# Reading a Nanobody Interface on CopI, One Mutation at a Time

The residue to notice first in this site is an arginine on one of the target's strands. It is long and positively charged, and in the starting model several acidic side chains of the binder gather around it. Nearby lie a methionine, a flexible glycine-containing loop and the start of a short helix, so the surface mixes charge, exposed backbone and nonpolar patches.

The target is CopI, a copper-resistant cuproprotein from Pseudomonadota. The binder is a nanobody, a single antibody domain that reaches its target mainly through three loops, CDR1, CDR2 and CDR3. Everything said here about structure or binding was calculated, and nothing was measured at the bench. Residues are numbered sequentially along each chain shown, not by an antibody scheme.

Target sequence: MKNRILRPALLCVAALFATTAQADAGHDHGSAHAGAHAHDADTPYGRPGDAAKAQRTVRVVMSDTMRFDPATITVRRGETVRFVAANGGRIEHEFVLGTTASLKAHAQEMRAMPDMQHADPGAVRVAAGASGEIVWQFTKAGSFEFACLIPGHFEAGMVGKVVVR

Starting binder sequence: DVQLQESGGGLVQAGGSLRLSCAASGSLLSFNVVGWWRQAPGKEREFVARIDSDGETDLADSVKGRFTISIDSAENTLALQMNRLKPEDTAVYYCFAPRRRLYWGQGTQVTVSS

Structure prediction before any mutation:
Amino acid sequence: MKNRILRPALLCVAALFATTAQADAGHDHGSAHAGAHAHDADTPYGRPGDAAKAQRTVRVVMSDTMRFDPATITVRRGETVRFVAANGGRIEHEFVLGTTASLKAHAQEMRAMPDMQHADPGAVRVAAGASGEIVWQFTKAGSFEFACLIPGHFEAGMVGKVVVR
Amino acid sequence: DVQLQESGGGLVQAGGSLRLSCAASGSLLSFNVVGWWRQAPGKEREFVARIDSDGETDLADSVKGRFTISIDSAENTLALQMNRLKPEDTAVYYCFAPRRRLYWGQGTQVTVSS
Repeated sequence: MKNRILRPALLCVAALFATTAQADAGHDHGSAHAGAHAHDADTPYGRPGDAAKAQRTVRVVMSDTMRFDPATITVRRGETVRFVAANGGRIEHEFVLGTTASLKAHAQEMRAMPDMQHADPGAVRVAAGASGEIVWQFTKAGSFEFACLIPGHFEAGMVGKVVVR
Repeated sequence: DVQLQESGGGLVQAGGSLRLSCAASGSLLSFNVVGWWRQAPGKEREFVARIDSDGETDLADSVKGRFTISIDSAENTLALQMNRLKPEDTAVYYCFAPRRRLYWGQGTQVTVSS
């Protein structure tokens, strides 16, 4: 007797399944459409990669002289690359993929709101002496960039290039 | 807390030269990188030049071959030598020195008349 009382009530309520689906509100969250999954599929430089399919690892050292080493990385179109961003300095740095325009715009936002954080599979922030990684599939040929967008670092020219052939 | 002070701006005709200086309250050689930005009226600030603690320099494509950046350690000043100036070089020029945070000067106006 006791066990059966617990199950039915709980399941029925859960099925209230907010189907309510106030789907009509769906169009109002066009901002929610900016979810990383859909947006990453539309980026000019590719999408988040499957780590199991990474064909090579590229190590990029970040320094307190506001440089990446190497500063230019060449990849093949369609390639999935594991980037290991190694912070060789004593201050925090970032490795952020993008276009020249998107990185410039993002750097301006960071200056206005330096504590702003976003979940972005094309970006990693790396503490002093640590390493972080990004796995990325480059789906289109072109010239793209990576940068540190921490205020002052981008302005000091902490930018590198990804050439996709 | 670092204080930066720019000087050497002014009015110059196209084709002319100016030399900007930036003095710091501490040794410039103690920074990992120092440099210059500029901001033209109605535009965003843009990178001009940098020099790092290893002595390596980078310049924006728009000024390569015309501008030179250097540190005068005897006078503890960062300099920007600007040659063959163009009207599009008209801007307020700022020196900067990033550490854990960005330090900027007050700016110096450069006006290039055609």

The arginine is the target's Arg67. In the starting model the binder's Asp52, Glu56 and Asp58, all in CDR2, formed salt bridges with it. The binder's Arg50 hydrogen-bonded through its side chain to the backbone of the target's Thr65, Met66 and Ala156. From CDR3, the binder's Phe96 lay against the target's Glu155 and Ala156. Each candidate below was compared with the parent, meaning the best design up to that point.

## Leu102Ser

Binding was evaluated for Leu102Ser, which was predicted to help binding by a large margin. Residue 102 sits in CDR3 of the binder, where Leu102 had rested on the target's Gly152. The smaller, polar Ser102 only grazed Gly152 and its neighbor Pro151. Elsewhere, the binder's Val33 gained contact with the target's Thr65, while Asp52 lost its salt bridge with Arg67 and Arg50 no longer lay along that same arginine. On balance these contacts do not explain so large a gain. Ser102 was carried forward into the new parent.

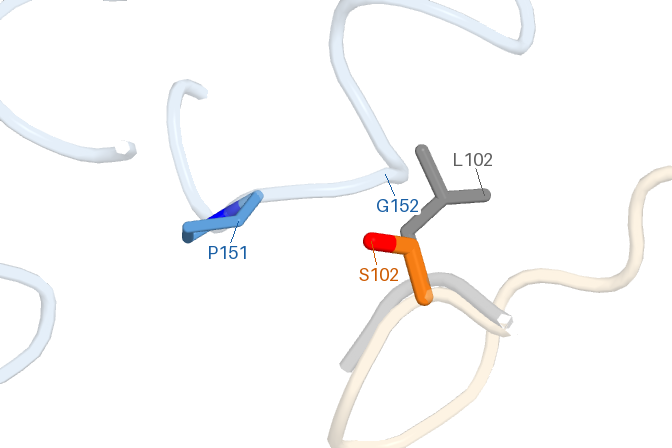
Close-up of Leu102Ser with the target's Pro151 and Gly152, the old binder laid onto the new pose; the old side chain is gray, the new one orange and the target's residues blue. Only one of the repeated predictions is pictured each time, with dashes for its possible hydrogen bonds; the discussion ignores those that don't recur across predictions.

## Pro98Trp

With Pro98Trp, the association of this binder with the target seemed to improve, a plain gain by prediction. Pro98, in CDR3, had touched the target's Met66 and Gly152. Trp98 kept both and extended to the target's Ile91 and His153. A likely reason is size: the broad, mostly nonpolar aromatic side chain can cover more of this surface than proline can. Around it, the binder's Asp52 regained its salt bridge with Arg67, and Asn32 exchanged its packing on the target's Asp64 and Thr65 for a side-chain hydrogen bond to the backbone of Asp64. Val33 moved from Thr65 to the target's Ala156. Trp98 joined Ser102 in the parent.

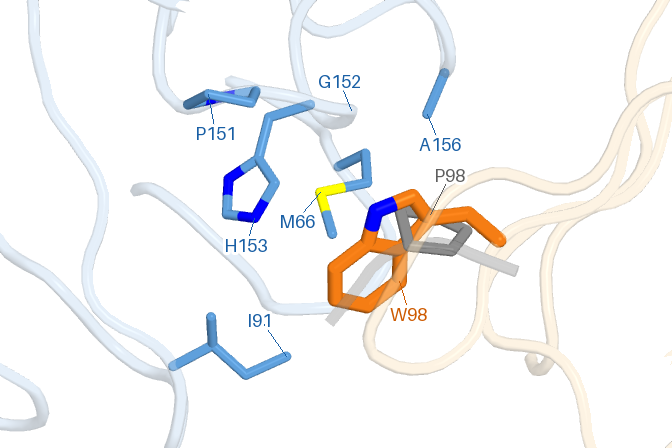
Close-up of Pro98Trp with the target's Met66, Ile91, Pro151, Gly152, His153 and Ala156.

## Val33Thr + Asp54Glu + Ser102Gly

It is Val33Thr + Asp54Glu + Ser102Gly whose consequences for binding are reported here: binding was predicted to worsen greatly. In the parent, Val33 of CDR1 nestled against the target's Met66 and Ala156, whereas Asp54 of CDR2 and Ser102 of CDR3 made only marginal contact, with Thr65 and Gly152 respectively. The model could not place this candidate reliably, so its new contacts cannot be described. Val33 had the most contact to lose, but the mutations came together and the blame cannot be divided. The parent stayed as it was.

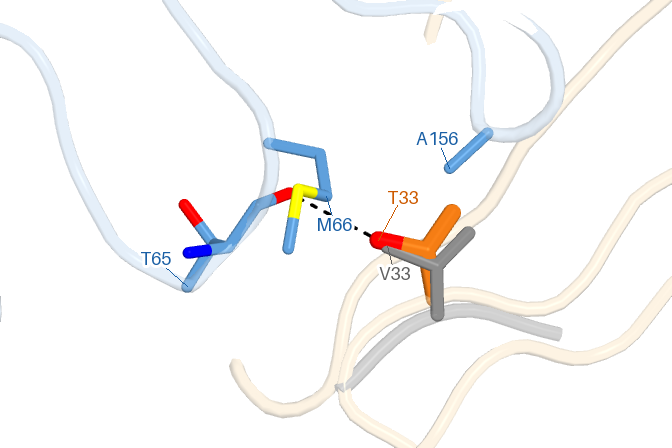
Close-up of Val33Thr with the target's Thr65, Met66 and Ala156.

## Asp58Ser

The Asp58Ser change was predicted to hurt binding, by a plain margin. Asp58 lies in CDR2, and in the parent its negative charge was paired with the target's Arg67 in a salt bridge. Ser58 only brushed that arginine. The probable reason is charge: serine is neutral and cannot replace the ion pair. Asp58 was retained.

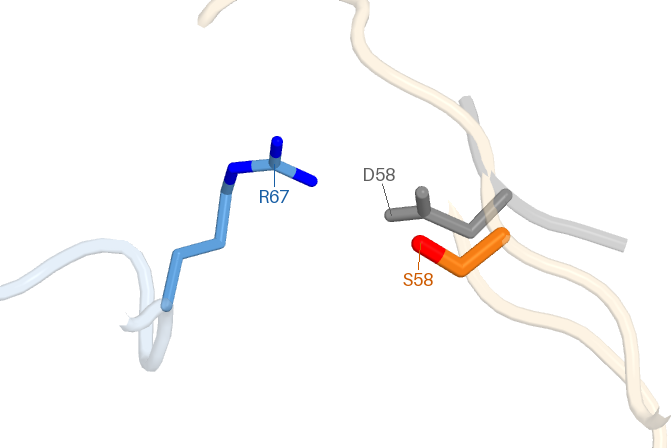
Close-up of Asp58Ser with the target's Arg67.

## Thr57Ile

Binding was evaluated for Thr57Ile, which was predicted to neither help nor hurt binding. Thr57, next door in CDR2, had only skimmed the target's Arg67, and Ile57 kept no lasting contact with the target at all. The parent had little at this position to lose, which probably accounts for the flat result. The mutation was not carried forward.

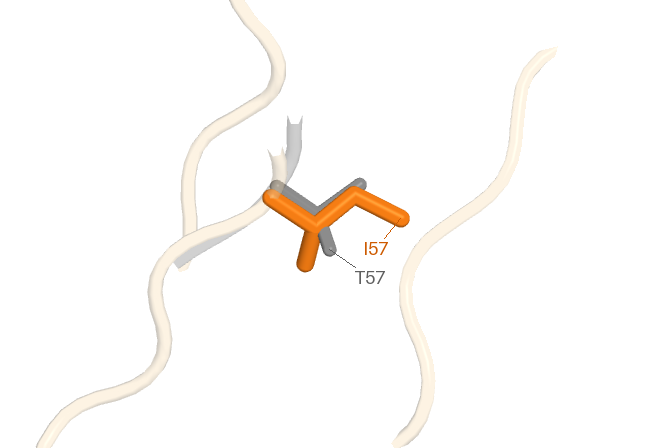
Close-up of Thr57Ile, with no target residue close enough to be drawn.

## Phe96Met

With Phe96Met, the association of this binder with the target seemed to deteriorate, and the predicted loss was large. Phe96 is a CDR3 residue whose ring was set against the target's Glu155 and Ala156, at the start of the short helix. No trustworthy placement emerged for Met96. Methionine is also nonpolar and fairly large, so the missing aromatic ring is a reasonable suspect, though only an inferred one. The parent kept Phe96.

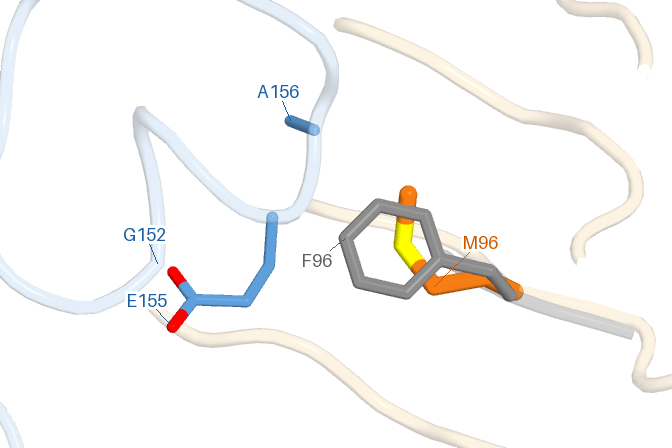
Close-up of Phe96Met with the target's Gly152, Glu155 and Ala156.

## Arg50Gln

It is Arg50Gln whose consequences for binding are reported here: binding was predicted to worsen greatly. Arg50, in CDR2, used its side chain to hydrogen-bond to the backbone of the target's Thr65, Met66 and Ala156, despite having the like-charged Arg67 close by. The modelled position of Gln50 was too uncertain to interpret. Glutamine can also form hydrogen bonds, but it is shorter and offers fewer groups for them, so it may not have served all of those backbone sites. Arg50 remained in the parent.

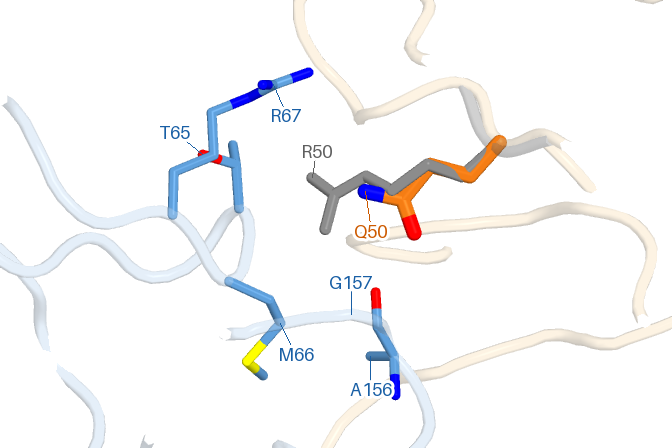
Close-up of Arg50Gln with the target's Thr65, Met66, Arg67, Ala156 and Gly157, the variant laid onto the earlier design's pose.

## Glu56Asp

The Glu56Asp change was predicted to be neutral for binding. Glu56, another CDR2 residue, had met the target's Arg67 in two ways: a hydrogen bond from its own backbone and a salt bridge from its side chain. Asp56 kept the first and lost the second, perhaps because its side chain is shorter. The binder's Arg50 gained contact with the target's Met66, which may have offset part of the loss. The parent kept Glu56.

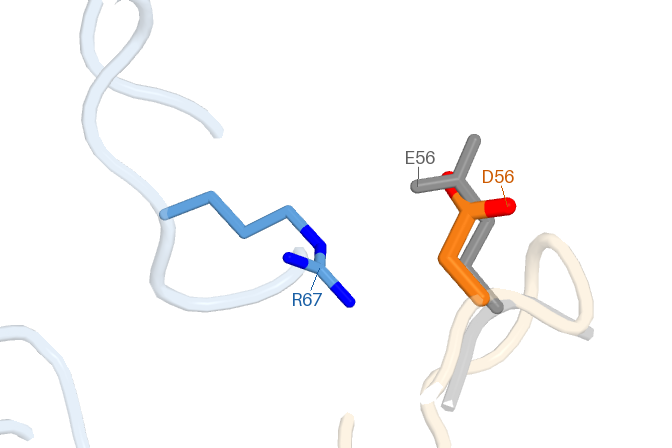
Close-up of Glu56Asp with the target's Arg67.

## Phe96His

Binding was evaluated for Phe96His, which was predicted to hurt binding by a large margin. The starting point was again Phe96 against the target's Glu155 and Ala156, and again the replacement had no dependable modelled position. Histidine does have an aromatic ring, but a smaller and more polar one. Taken with Phe96Met, this suggests that the site favors a side chain both aromatic and nonpolar. Phe96 stayed.

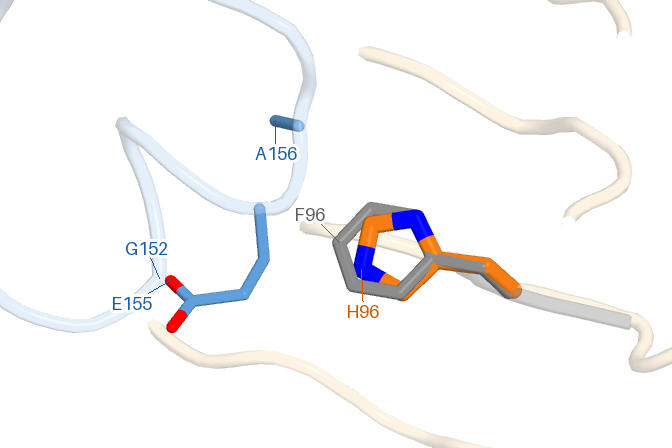
Close-up of Phe96His with the target's Gly152, Glu155 and Ala156, the variant laid onto the earlier design's pose.

## Trp98Ser

With Trp98Ser, the association of this binder with the target seemed to deteriorate, again by a large predicted margin. Trp98 had covered the target's Met66, Ile91, Gly152 and His153, while Ser98 made only slight contact with His153. The whole binder shifted in the model, and Asn32 lost its hydrogen bond to the backbone of the target's Asp64. Serine is probably too small and polar to replace the tryptophan's broad surface. The parent kept Trp98.

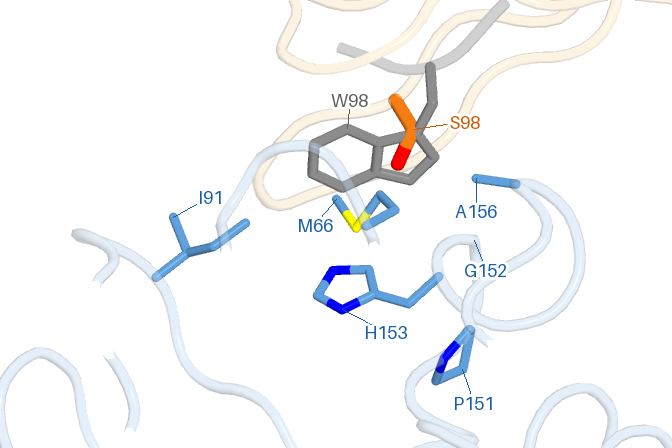
Close-up of Trp98Ser with the target's Met66, Ile91, Pro151, Gly152, His153 and Ala156.

## Ser53Leu + Asp54Glu + Phe96Val

It is Ser53Leu + Asp54Glu + Phe96Val whose consequences for binding are reported here: binding was predicted to worsen greatly. Ser53 and Asp54, in CDR2, had each made only slight contact with the target's Thr65, whereas Phe96 rested on Glu155 and Ala156. The candidate's pose was too unreliable to show what replaced them. Valine is smaller than phenylalanine and has no ring, so the result is consistent with the earlier Phe96 candidates, but no variant here isolates its share. None of the mutations was kept.

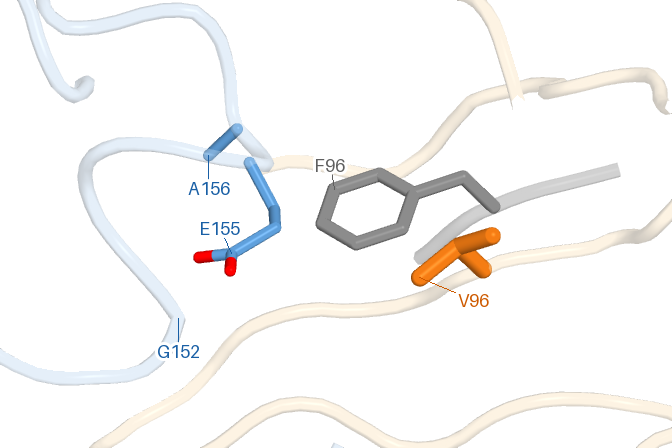
Close-up of Phe96Val with the target's Gly152, Glu155 and Ala156.

## Glu56Arg

The Glu56Arg change was predicted to help binding, by a plain margin. Glu56 had offered the target's Arg67 a salt bridge and a backbone hydrogen bond. Arg56 had neither, and instead lay alongside Arg67 with two positive charges close together. Charge alone would argue against this mutation, and the contacts do not explain the gain. Arg56 entered the parent beside Trp98 and Ser102.

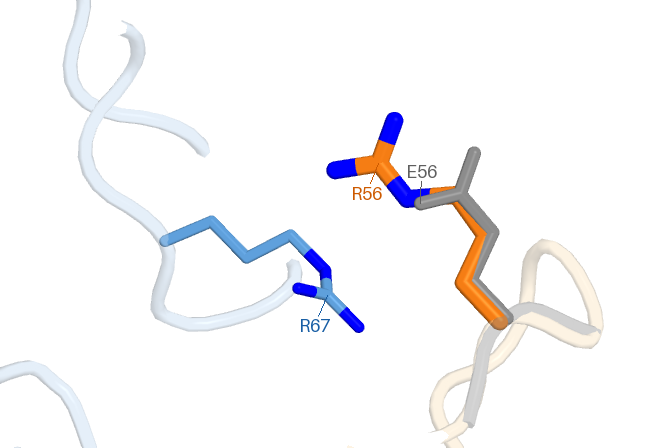
Close-up of Glu56Arg with the target's Arg67.

## Arg50Leu

Binding was evaluated for Arg50Leu, which was predicted to hurt binding by a large margin. In this parent, Arg50 still hydrogen-bonded to the backbone of the target's Thr65, Met66 and Ala156, and also lay against Arg67. Leu50 sat against the target's Asp64 instead, in a different overall pose. Leucine's side chain cannot form hydrogen bonds, which probably left those backbone groups without their partner. The parent kept Arg50.

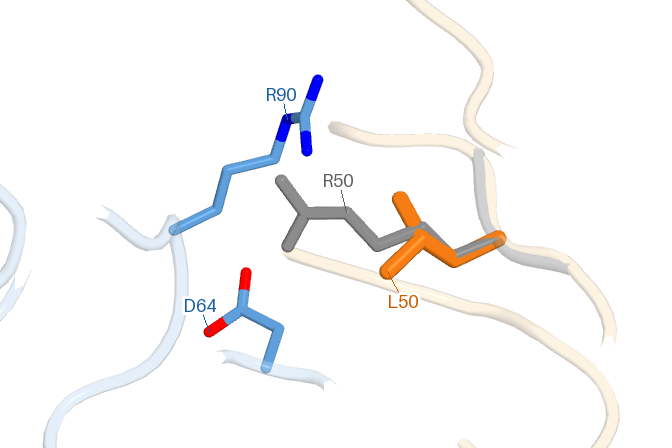
Close-up of Arg50Leu with the target's Asp64 and Arg90, the old binder laid onto the new pose.

## Asp52Arg + Ser53Arg + Ser102Thr

With Asp52Arg + Ser53Arg + Ser102Thr, the association of this binder with the target seemed to deteriorate, a large loss by prediction. Asp52 had touched the target's Thr65 and formed a salt bridge with Arg67; Ser53 and Ser102 had been marginal. No clear pose was obtained. Placing new positive charges near Arg67 could plausibly cause repulsion, but the mutations were not tested separately. The parent was unchanged.

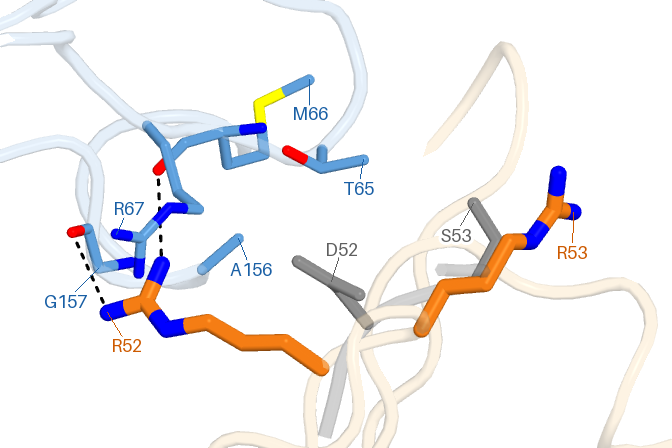
Close-up of Asp52Arg + Ser53Arg with the target's Thr65, Met66, Arg67, Ala156 and Gly157.

## Asn32Ala + Arg56Glu + Ser102Leu

It is Asn32Ala + Arg56Glu + Ser102Leu whose consequences for binding are reported here: binding was predicted to improve, by a plain margin. Two of these mutations restored starting residues. Leu102 now reached the target's Gly152 and Glu155, where Ser102 had hardly met Gly152. Ala32 gave up the hydrogen bond to Asp64, and Glu56 only skimmed Arg67. The binder's Val33 regained Thr65, Arg50 gained Met66, and the backbone of Arg45 hydrogen-bonded to the target's Lys104, while Phe96 lost its contact with Glu155. The larger nonpolar Leu102 may have contributed, but the gain belongs to the set. All three mutations were carried forward.

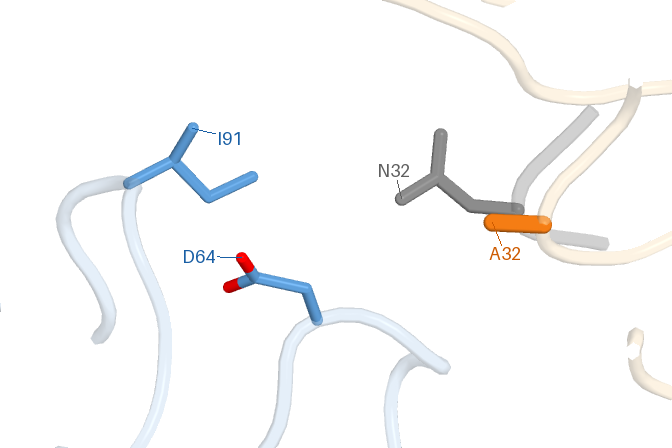
Close-up of Asn32Ala with the target's Asp64 and Ile91.

## Arg50Phe

The Arg50Phe change was predicted to hurt binding, by a large margin. Arg50 had kept its side-chain hydrogen bonds to the backbone of the target's Thr65, Met66 and Ala156 and its contact with Met66. Phe50 could not be placed with confidence. Phenylalanine is large but cannot supply those hydrogen bonds, the likeliest reason for the loss. Arg50 was kept.

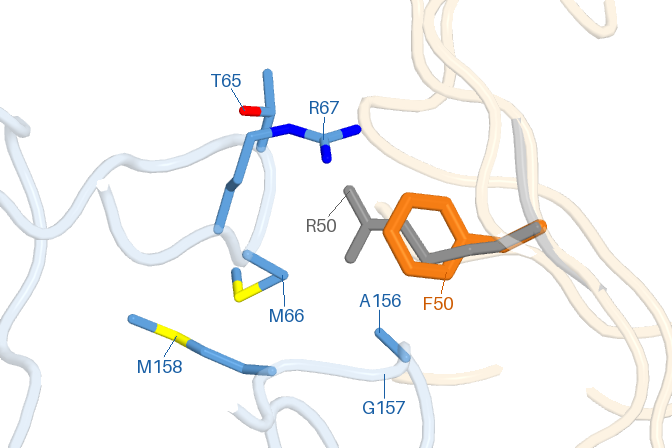
Close-up of Arg50Phe with the target's Thr65, Met66, Arg67, Ala156, Gly157 and Met158, the variant laid onto the earlier design's pose.

## The best design

The best design was the candidate carrying Asn32Ala + Arg56Glu + Ser102Leu. Since residues 56 and 102 had returned to their original identities, it differed from the starting binder only by Asn32Ala and Pro98Trp. Its predicted binding was far better than the start's, and its modelled interface was confident.

Best binder sequence: DVQLQESGGGLVQAGGSLRLSCAASGSLLSFAVVGWWRQAPGKEREFVARIDSDGETDLADSVKGRFTISIDSAENTLALQMNRLKPEDTAVYYCFAWRRRLYWGQGTQVTVSS

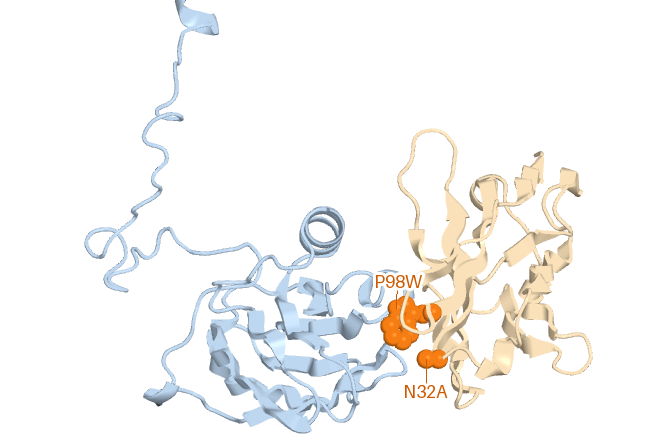
The whole final complex, with the target in pale blue, the binder in pale orange and the side chains that differ from the start as orange spheres.

## What this target wants from a binder

The predictions favor arginine at binder position 50, where its side chain can hydrogen-bond to the backbone of the target's Thr65, Met66 and Ala156. Glutamine, leucine and phenylalanine were all predicted to be much worse. At position 96 they favor phenylalanine against the target's helix start: methionine and histidine each brought a large predicted loss. At position 98 they favor a broad aromatic side chain over the target's Met66, Ile91, Gly152 and His153; tryptophan was predicted to beat proline, and serine to fall far behind tryptophan.

Around the target's Arg67, an acid at position 58 was favored over neutral serine. An acid at 52 also looks sensible, though arginine there was tried only in company. Valine at 33 fits its nonpolar surroundings, with the same reservation. Positions 56 and 57 appeared more tolerant: not every residue near Arg67 has to pair with it.

Position 102 remains unsettled. Serine was favored early and leucine returned within a favorable set, so the best choice may depend on its neighbors. The benefit of alanine at 32 is likewise unproven on its own. What the predictions advise against is removing the hydrogen-bonding arginine at 50, shrinking the aromatic surface at 98, or replacing the phenylalanine at 96.